# Antibody Fv mutations against Arabidopsis At4g17700

The target was the uncharacterized Arabidopsis thaliana protein At4g17700, possibly a single domain of it.

Target sequence: MEEYEFLVRVREAGGFDIEHLMDTKPSSCVIGCREFDNNDDYNAHIVLFARMGIHKYNMIQGTNLQLSCVEKYNYRSPRVYSAFYITLIAKDPDACNSLVTFQTRVVEEGFNMTKLSCNIARPKPGPQENAALPRHSVDLEPVDVFYKGSLPEWPPEDAFNDNI

Starting Fv, numbered sequentially along each chain: VH: EVQLVESGGGVVQPGRSLRLSCSASGFTFSDYAMSWVRQAPGKGLEWVAYISYDGSNTYYPDSVKGRFTISRDNSKNTLFLQMDSLRPEDTGVYFCAREWDYEYFDYWGQGTPVTVSS VL: DIQMTQSPSSLSASVGDRVTITCRASQSISYYLTWYQQTPGKAPKLLIYDASNLQTGVPSRFSGSGSGTDYTFTISSLQPEDIATYYCQQYYNLPYTFGQGTKLQIT

Co-folded model of the target and the binder:
């Protein structure tokens, strides 16, 4: 299977739930799937990106969702950028601390988080709508304008929770 | 500053060949996929060729497949389009464009005109 | 092939007006859509990628939205320098395809 054909199948699946496709991945393809792991070198980066997605959603929708934990993420890292498809659990204090599975896509351009953008931030929809789900459309500056300078002090202990 | 400069356009008769070049500067050329996009006079845009960063993958639409060949020389920061068996409908301005590996085109050259007429 | 249809084909508006251009894909393209601006005699310039993300250096009066098959490009307050033809393009699948363009003029 050619790399482009595999990429289209990933796009058809919506990018978040692609584990079933990985057996057909060409060796040249730069897509990986990861369960979230406290020992992963990328843990602080993924938690930052998850909080970015939630924050953007909260600003647009007027909600107060809070990150509970990251479940998994998929990434595509061609030579000049990385795209992260992050599945996480958010807590909604306004709905009796109910849990919501939430999806966010964050793109990192360059190295060391010099420019970040978030183009998907939403509660996970029903299974039949994953590939067609709308992105948030906002009149906001790119994340690098937003997060210039030092990164927030993440990861707190809740980012590396024992079982949360 | 990213710069893309096309050359090699001109007036040719149907059935002849033409080779376009695109000189790249201001970025690491070998990190980026590239495409050629054309625009017929007074008309819209049409993608005509794709090449991956290392040249290992190429794609074409049916309108030019088998007649056009995209190539690159990463040591010279140059992209090429070999156009064989040219037809009057190939007339237009040809742009080289930098892309994000099967994604969108973020920088475009100014284009080189190609006219195919008898 | 994924066909992209823009509406309207041409548009006249006054400086300061809100301008809206639509683009419809023949199938869902899941936000894999760009908007380009082409001023007369010049190359296209990327304005918006991933349907809604503003390219670096593009004025904030430009915006994009949409999902599935239906996408919208908006200029919140038209400026004289915005005279151009605007194109949508999908990159969901090959061949990459463009809308037919929308020529924007100022009255």
């Amino acid at each position: 299977m050619e790399e482009y054909e595999f990429l289209v199948r990933v796009r058809e699946a919506g990018g978040f739930d692609i584990e079933h496709l990985m057996d057909t991945k060409p060796s040249s393809c730069v897509i990986g799937c990861r369960e979230f792991d406290n020992n992963d070198d990328y843990n602080a980066h993924i938690v930052l990106f998850a909080r970015m997605g939630i924050h953007k959603y909260n600003m647009i929708q007027g909600t107060n969702l809070q990150l509970s934990c990251v479940e998994k993420y998929n990434y595509r890292s061609p030579r000049v950028y990385s795209a992260f498809y992050i599945t996480l659990i958010a807590k909604d204090p306004d709905a009796c601390n109910s849990l919501v599975t939430f999806q966010t896509r964050v793109v990192e351009e360059g190295f060391n988080m010099t420019k970040l953008s978030c183009n998907i931030a939403r509660p996970k929809p029903g299974p039949q709508e994953n590939a067609a789900l709308p992105r948030h459309s906002v009149d906001l500056e790119p994340v690098d304008v937003f997060y210039k300078g030092s990164l927030p002090e993440w990861p707190p202990e809740d980012a590396f929770n024992d079982n949360i | 500053e990213v710069q893309l400069v096309e050359s090699g356009g001109g007036v040719v008769q149907p059935g002849r060949s033409l080779r376009l070049s695109c000189s790249a500067s201001g970025f690491t050329f070998s990190d980026y996929a590239m495409s050629w996009v054309r625009q017929a006079p007074g008309k819209g845009l049409e993608w005509v060729a794709y090449i991956s960063y290392d040249g290992s993958n190429t794609y074409y639409p049916d309108s030019v497949k088998g007649r056009f060949t995209i190539s690159r020389d990463n040591s010279k920061n140059t992209l090429f389009l070999q156009m064989d068996s040219l037809r009057p409908e190939d007339t237009g301005v040809y742009f080289c464009a930098r892309e994000w590996d099967y994604e969108y085109f973020d920088y475009w050259g100014q284009g080189t005109p190609v006219t195919v007429s008898s | 092939d994924i066909q992209m249809t823009q509406s309207p084909s041409s548009l006249s508006a006054s400086v300061g007006d809100r301008v809206t251009i639509t683009c419809r894909a023949s199938q869902s393209i899941s936000y894999y859509l760009t908007w380009y601006q082409q001023t007369p005699g010049k190359a296209p310039k990327l304005l918006i990628y991933d349907a809604s993300n503003l390219q670096t250096g593009v004025p904030s009066r430009f915006s994009g939205s949409g999902s599935g098959t239906d996408y919208t490009f908006t200029i919140s307050s038209l400026q004289p320098e915005d005279i151009a033809t605007y194109y949508c393009q999908q990159y969901y699948n090959l061949p990459y395809t463009f809308g037919q363009g929308t020529k924007l003029q100022i009255t």

All structures and mutation effects were inferred from computational predictions, not measured.

## Round 1: heavy-chain Y104W, light-chain S28D and Y31N

This mutant's predicted binding was preserved, and the starting design remained the parent. Light-chain Asn31 lost the packing of Tyr31 against target Arg135, apparently at little cost. Heavy-chain Trp104 only grazed target Glu109, and light-chain position 28 made no steady contact either way.

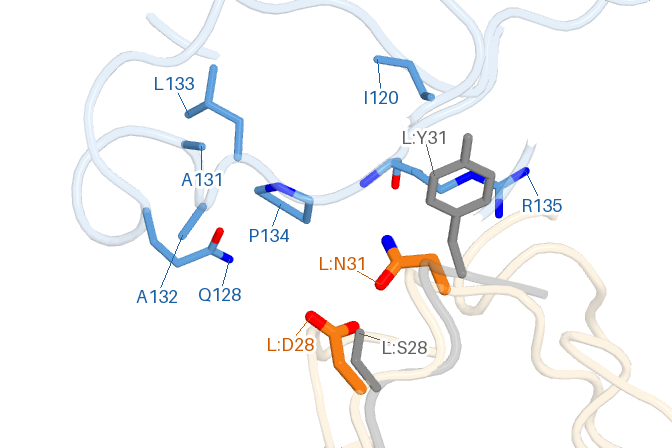
Light-chain Y31N and S28D near target Ala131 and Arg135, with old side chains gray, new ones orange and target residues blue. Throughout, dashed lines are the polar contacts of just the one model drawn; some don't hold up in repeat predictions, and the text doesn't count them.

## Round 2: light-chain S28D, Y31N and L94W

These mutations appeared to impair predicted binding and were dropped. Light-chain Leu94 had rested against target Tyr4, but the mutant could not be placed reliably. Since the other two mutations were tolerated in round 1, crowding by the larger tryptophan was a plausible cause.

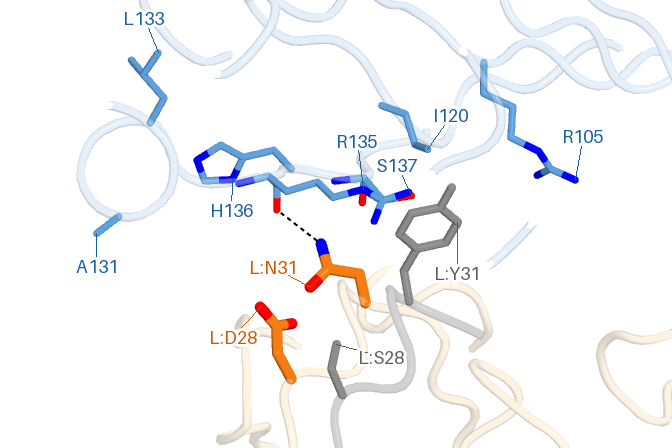
Light-chain Y31N and S28D, with target Arg105, Ala131 and Arg135.

## Round 3: heavy-chain Y59R, light-chain S28D and Y31N

As for this combination, the Fv ended up binding worse in the prediction, and the parent stayed. Heavy-chain Tyr59 had hydrogen-bonded to target Glu2 and packed against target Tyr4. Arginine might have paired with the glutamate, but no dependable pose emerged. Losing the aromatic ring was a likely, though unisolated, cause.

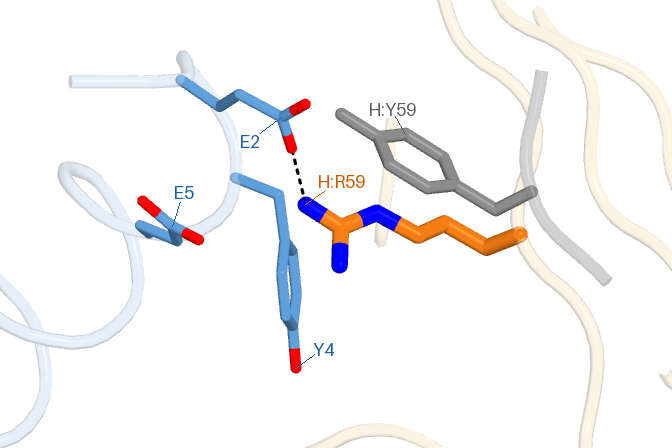
Heavy-chain Y59R, with target Glu2, Tyr4 and Glu5.

## Round 4: heavy-chain D31Y, light-chain Y31M and D50Q

Here the mutations diminished modelled binding and were discarded. Heavy-chain Tyr31 lay against target Val80 and Phe111, without the aspartate's salt bridge to target Arg79. Light-chain Gln50 lost the bridges to target Arg105 and Arg135, and light-chain Met31 gave up packing on the latter. The pose shifted, and its new contacts presumably could not repay the lost charge pairing.

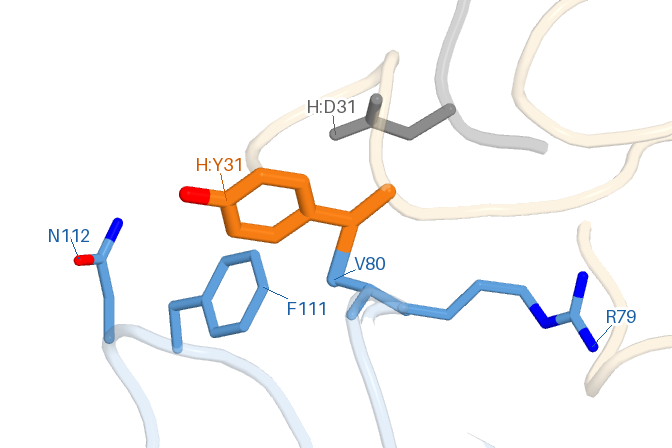
Heavy-chain D31Y, with target Arg79, Val80 and Phe111.

## Round 5: heavy-chain T58K, light-chain Y31N and N53E

As I saw it, this set was a slight gain for predicted binding, and it became the parent. The contacts did not explain why. None of the new residues touched the target steadily, whereas light-chain Tyr31 had packed against target Arg135 and light-chain Asn53 had brushed target residues 117–119.

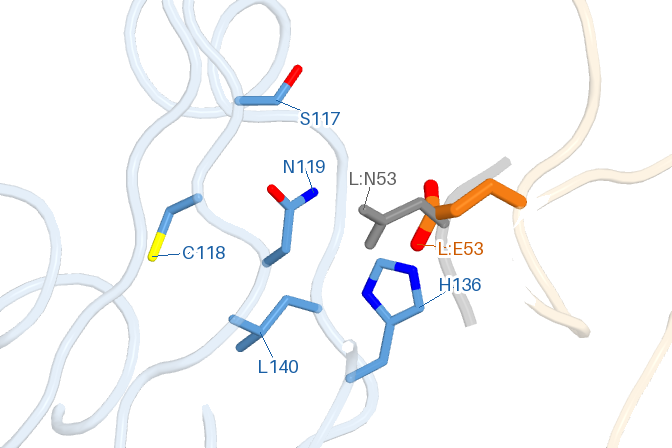
Light-chain N53E, with target Ser117, Cys118 and Asn119.

## Round 6: heavy-chain Y32W and W100R, light-chain Q55E

This mutant's computed binding was enhanced, and all three mutations were carried forward. Heavy-chain Trp100 had lain against target Val80, Tyr81 and Glu109. Arginine kept the Tyr81 contact and formed a salt bridge with Glu109, plausibly suiting a patch both aromatic and acidic. Heavy-chain Trp32 still covered target Val80, light-chain position 55 remained without steady contact, and heavy-chain Glu103 lost its bridge to target Arg11. No single mutation could be credited.

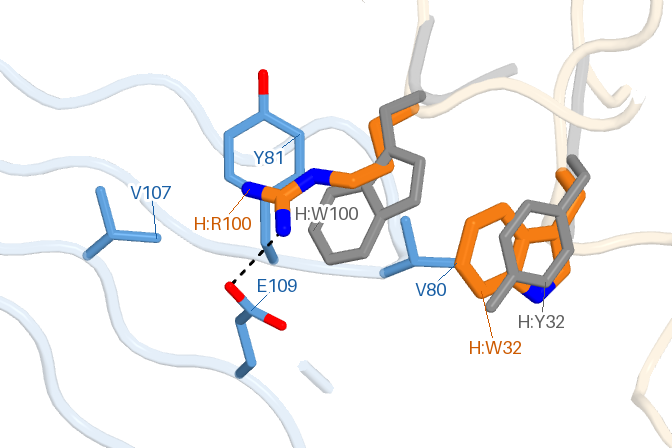
Heavy-chain W100R and Y32W, with target Val80, Tyr81 and Glu109.

## Round 7: light-chain S30Y

S30Y appeared to have little effect on predicted binding and was not kept. The parent's serine had no steady partner, while tyrosine reached target Glu12 and Ala132. Losses elsewhere, including heavy-chain Asp31 packing against target Arg79, may have offset this.

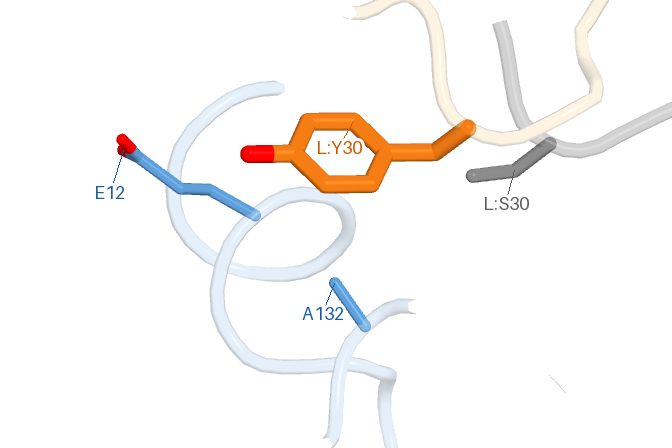
Light-chain S30Y, with target Glu12 and Ala132.

## Round 8: heavy-chain Y104W, light-chain S30Y and N31S

With these mutations, the Fv was predicted to bind about as well as before, so the parent stood. Previously unengaged light-chain positions found partners: Tyr30 hydrogen-bonded to the target Ala131 backbone and met target Leu133, while Ser31 touched target His136. Heavy-chain Trp104 found none, and heavy-chain Asp101 lost a backbone hydrogen bond to target Arg76.

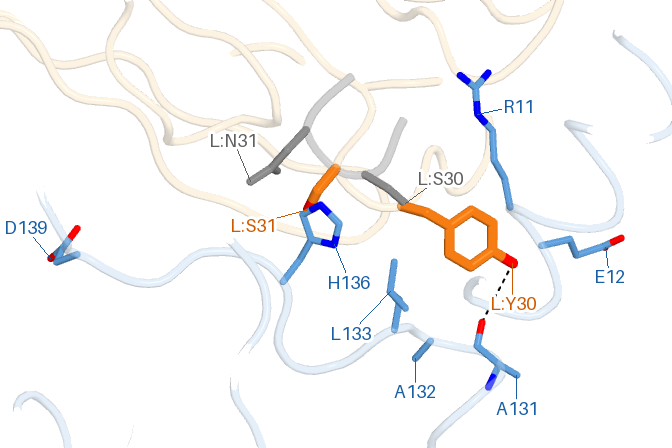
Light-chain S30Y and N31S, with target Ala131, Leu133 and His136.

## Round 9: heavy-chain S52K and D54E

Here the pair enhanced modelled binding and joined the parent. Neither original residue had a steady contact. Heavy-chain Lys52 formed a salt bridge with target Glu3, which lost hydrogen bonds from heavy-chain Asn57 and Tyr102. Because heavy-chain Asp101 also lay near that glutamate, the lysine may have eased repulsion. Heavy-chain Glu54 only skimmed target Arg79, which gained a backbone hydrogen bond from heavy-chain Ser30. Neither mutation was tested alone.

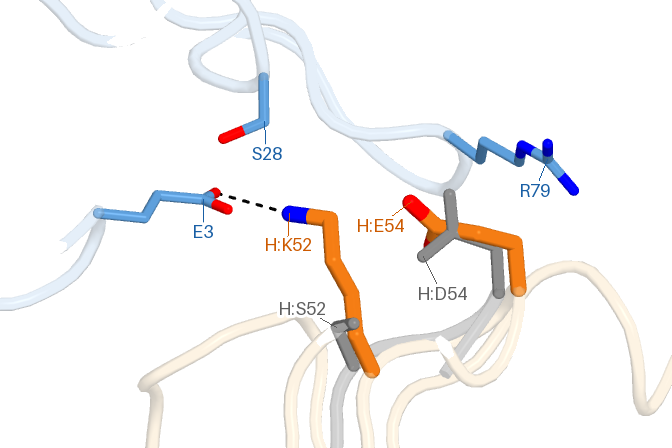
Heavy-chain S52K and D54E, with target Glu3 and Arg79.

## Round 10: heavy-chain Y104W, light-chain S28G and N31S

To my eye, this set was a non-event for predicted binding, and it was left behind. In this parent, light-chain Asn31 packed against target Arg135 and hydrogen-bonded to its backbone. Serine scarcely reached it, suggesting those contacts were dispensable. The other two positions stayed unengaged.

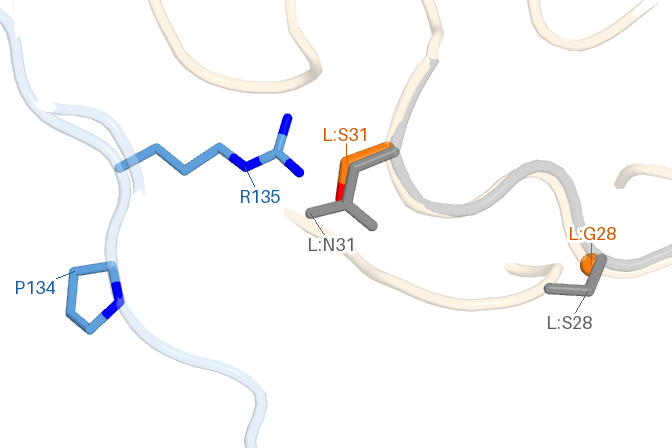
Light-chain N31S and S28G, with target Pro134 and Arg135.

## Round 11: light-chain E53T

The E53T mutant's expected binding was preserved, leaving the parent unchanged. The glutamate had hydrogen-bonded to target Ser137 while sitting near the like-charged target Asp139. Threonine only brushed target His136, so losing an attraction and a repulsion together may have evened out.

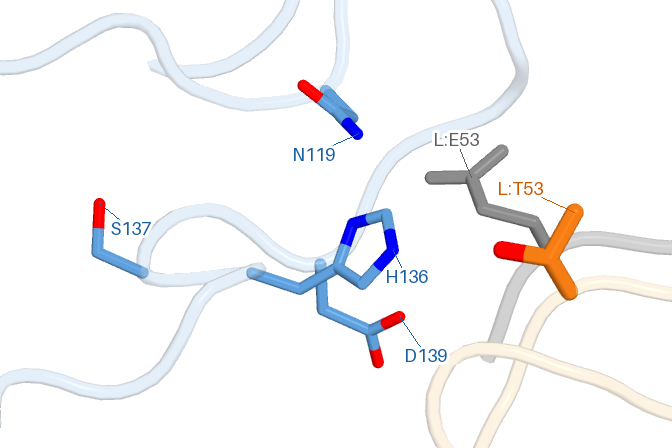
Light-chain E53T, with target His136, Ser137 and Asp139.

## Round 12: heavy-chain Y102R, light-chain T56Y and L94V

These mutations appeared to impair predicted binding severely and were rejected. Heavy-chain Tyr102 had nestled against target Glu3, Tyr4 and Leu7, with light-chain Leu94 also on that Tyr4. Light-chain Thr56 had barely reached target Lys115. The mutant had no trustworthy pose. A charged arginine and a shorter valine may have spoiled packing on the target helix, but their effects could not be separated from that of T56Y.

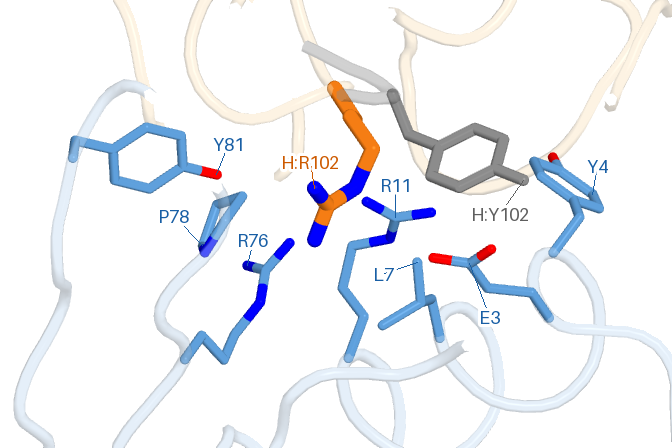
Heavy-chain Y102R, with target Glu3, Tyr4, Leu7 and Arg11.

## Round 13: light-chain S30R, N31S and E53T

As for this trio, computed binding ended up about the same, and the parent was retained. Light-chain Arg30 replaced glancing contacts with hydrogen bonds to the target backbone, including at Arg11, Glu12 and Leu133. Light-chain Ser31 packed against target Pro134 and Arg135, and the hydrogen bond from light-chain position 53 moved from target Ser137 to His136. Such polar contacts may gain little over bonds to water.

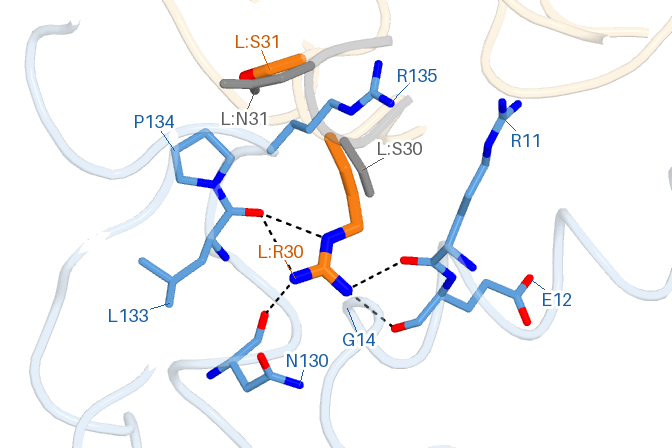
Light-chain S30R and N31S, with target Arg11, Glu12 and Arg135.

## Round 14: light-chain N31S

Here N31S was examined alone. Predicted binding was essentially unaffected, and it was not adopted. Serine lost the asparagine's hold on target Arg135, while light-chain Asp50 and Glu53 gained hydrogen bonds to target His136, suggesting an adaptable target loop.

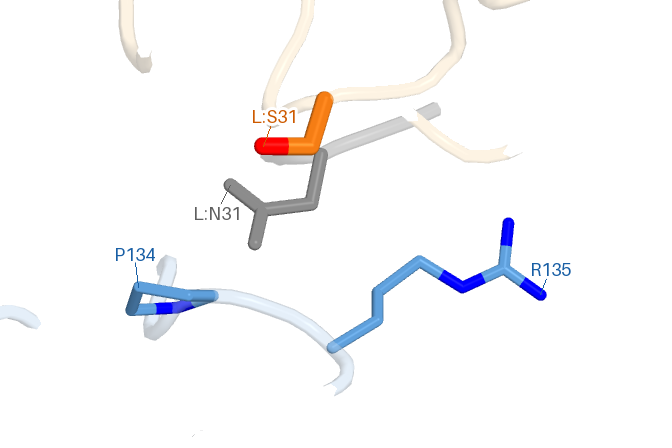
Light-chain N31S, with target Pro134 and Arg135.

## The resulting design and the target's preferences

The best design came from round 9 and carried heavy-chain Y32W, S52K, D54E, T58K and W100R with light-chain Y31N, N53E and Q55E. It was predicted to bind far better than the start, with moderate confidence in its interface.

Final sequence: VH: EVQLVESGGGVVQPGRSLRLSCSASGFTFSDWAMSWVRQAPGKGLEWVAYIKYEGSNKYYPDSVKGRFTISRDNSKNTLFLQMDSLRPEDTGVYFCARERDYEYFDYWGQGTPVTVSS VL: DIQMTQSPSSLSASVGDRVTITCRASQSISNYLTWYQQTPGKAPKLLIYDASELETGVPSRFSGSGSGTDYTFTISSLQPEDIATYYCQQYYNLPYTFGQGTKLQIT

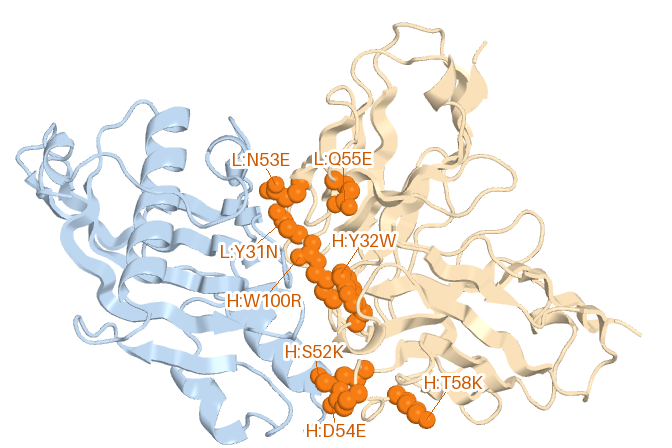
The whole complex, with the target pale blue, the Fv pale orange and mutated side chains as orange spheres.

The predictions favored complementary charges. The clearest gains included heavy-chain Lys52 facing target Glu3 and heavy-chain Arg100 facing target Glu109, each introduced alongside other mutations. They also favored keeping acids at heavy-chain 31, opposite target Arg79, and light-chain 50, opposite target Arg105 and Arg135.

For packing, they favored tyrosines at heavy-chain 59 and 102 and leucine at light-chain 94 around target Tyr4, with an aromatic at heavy-chain 32 over target Val80. Heavy-chain Asp101 paired with target Arg76, and light-chain Tyr32, Tyr91 and Tyr92 surrounded target Arg11, though none was varied.

The changes to avoid were those that disturbed the Tyr4 cluster or removed both of the varied salt-bridging aspartates. Extra contacts from light-chain 30 and 31 to the target's 131–136 loop, or more bulk at heavy-chain 104, brought no clear predicted benefit.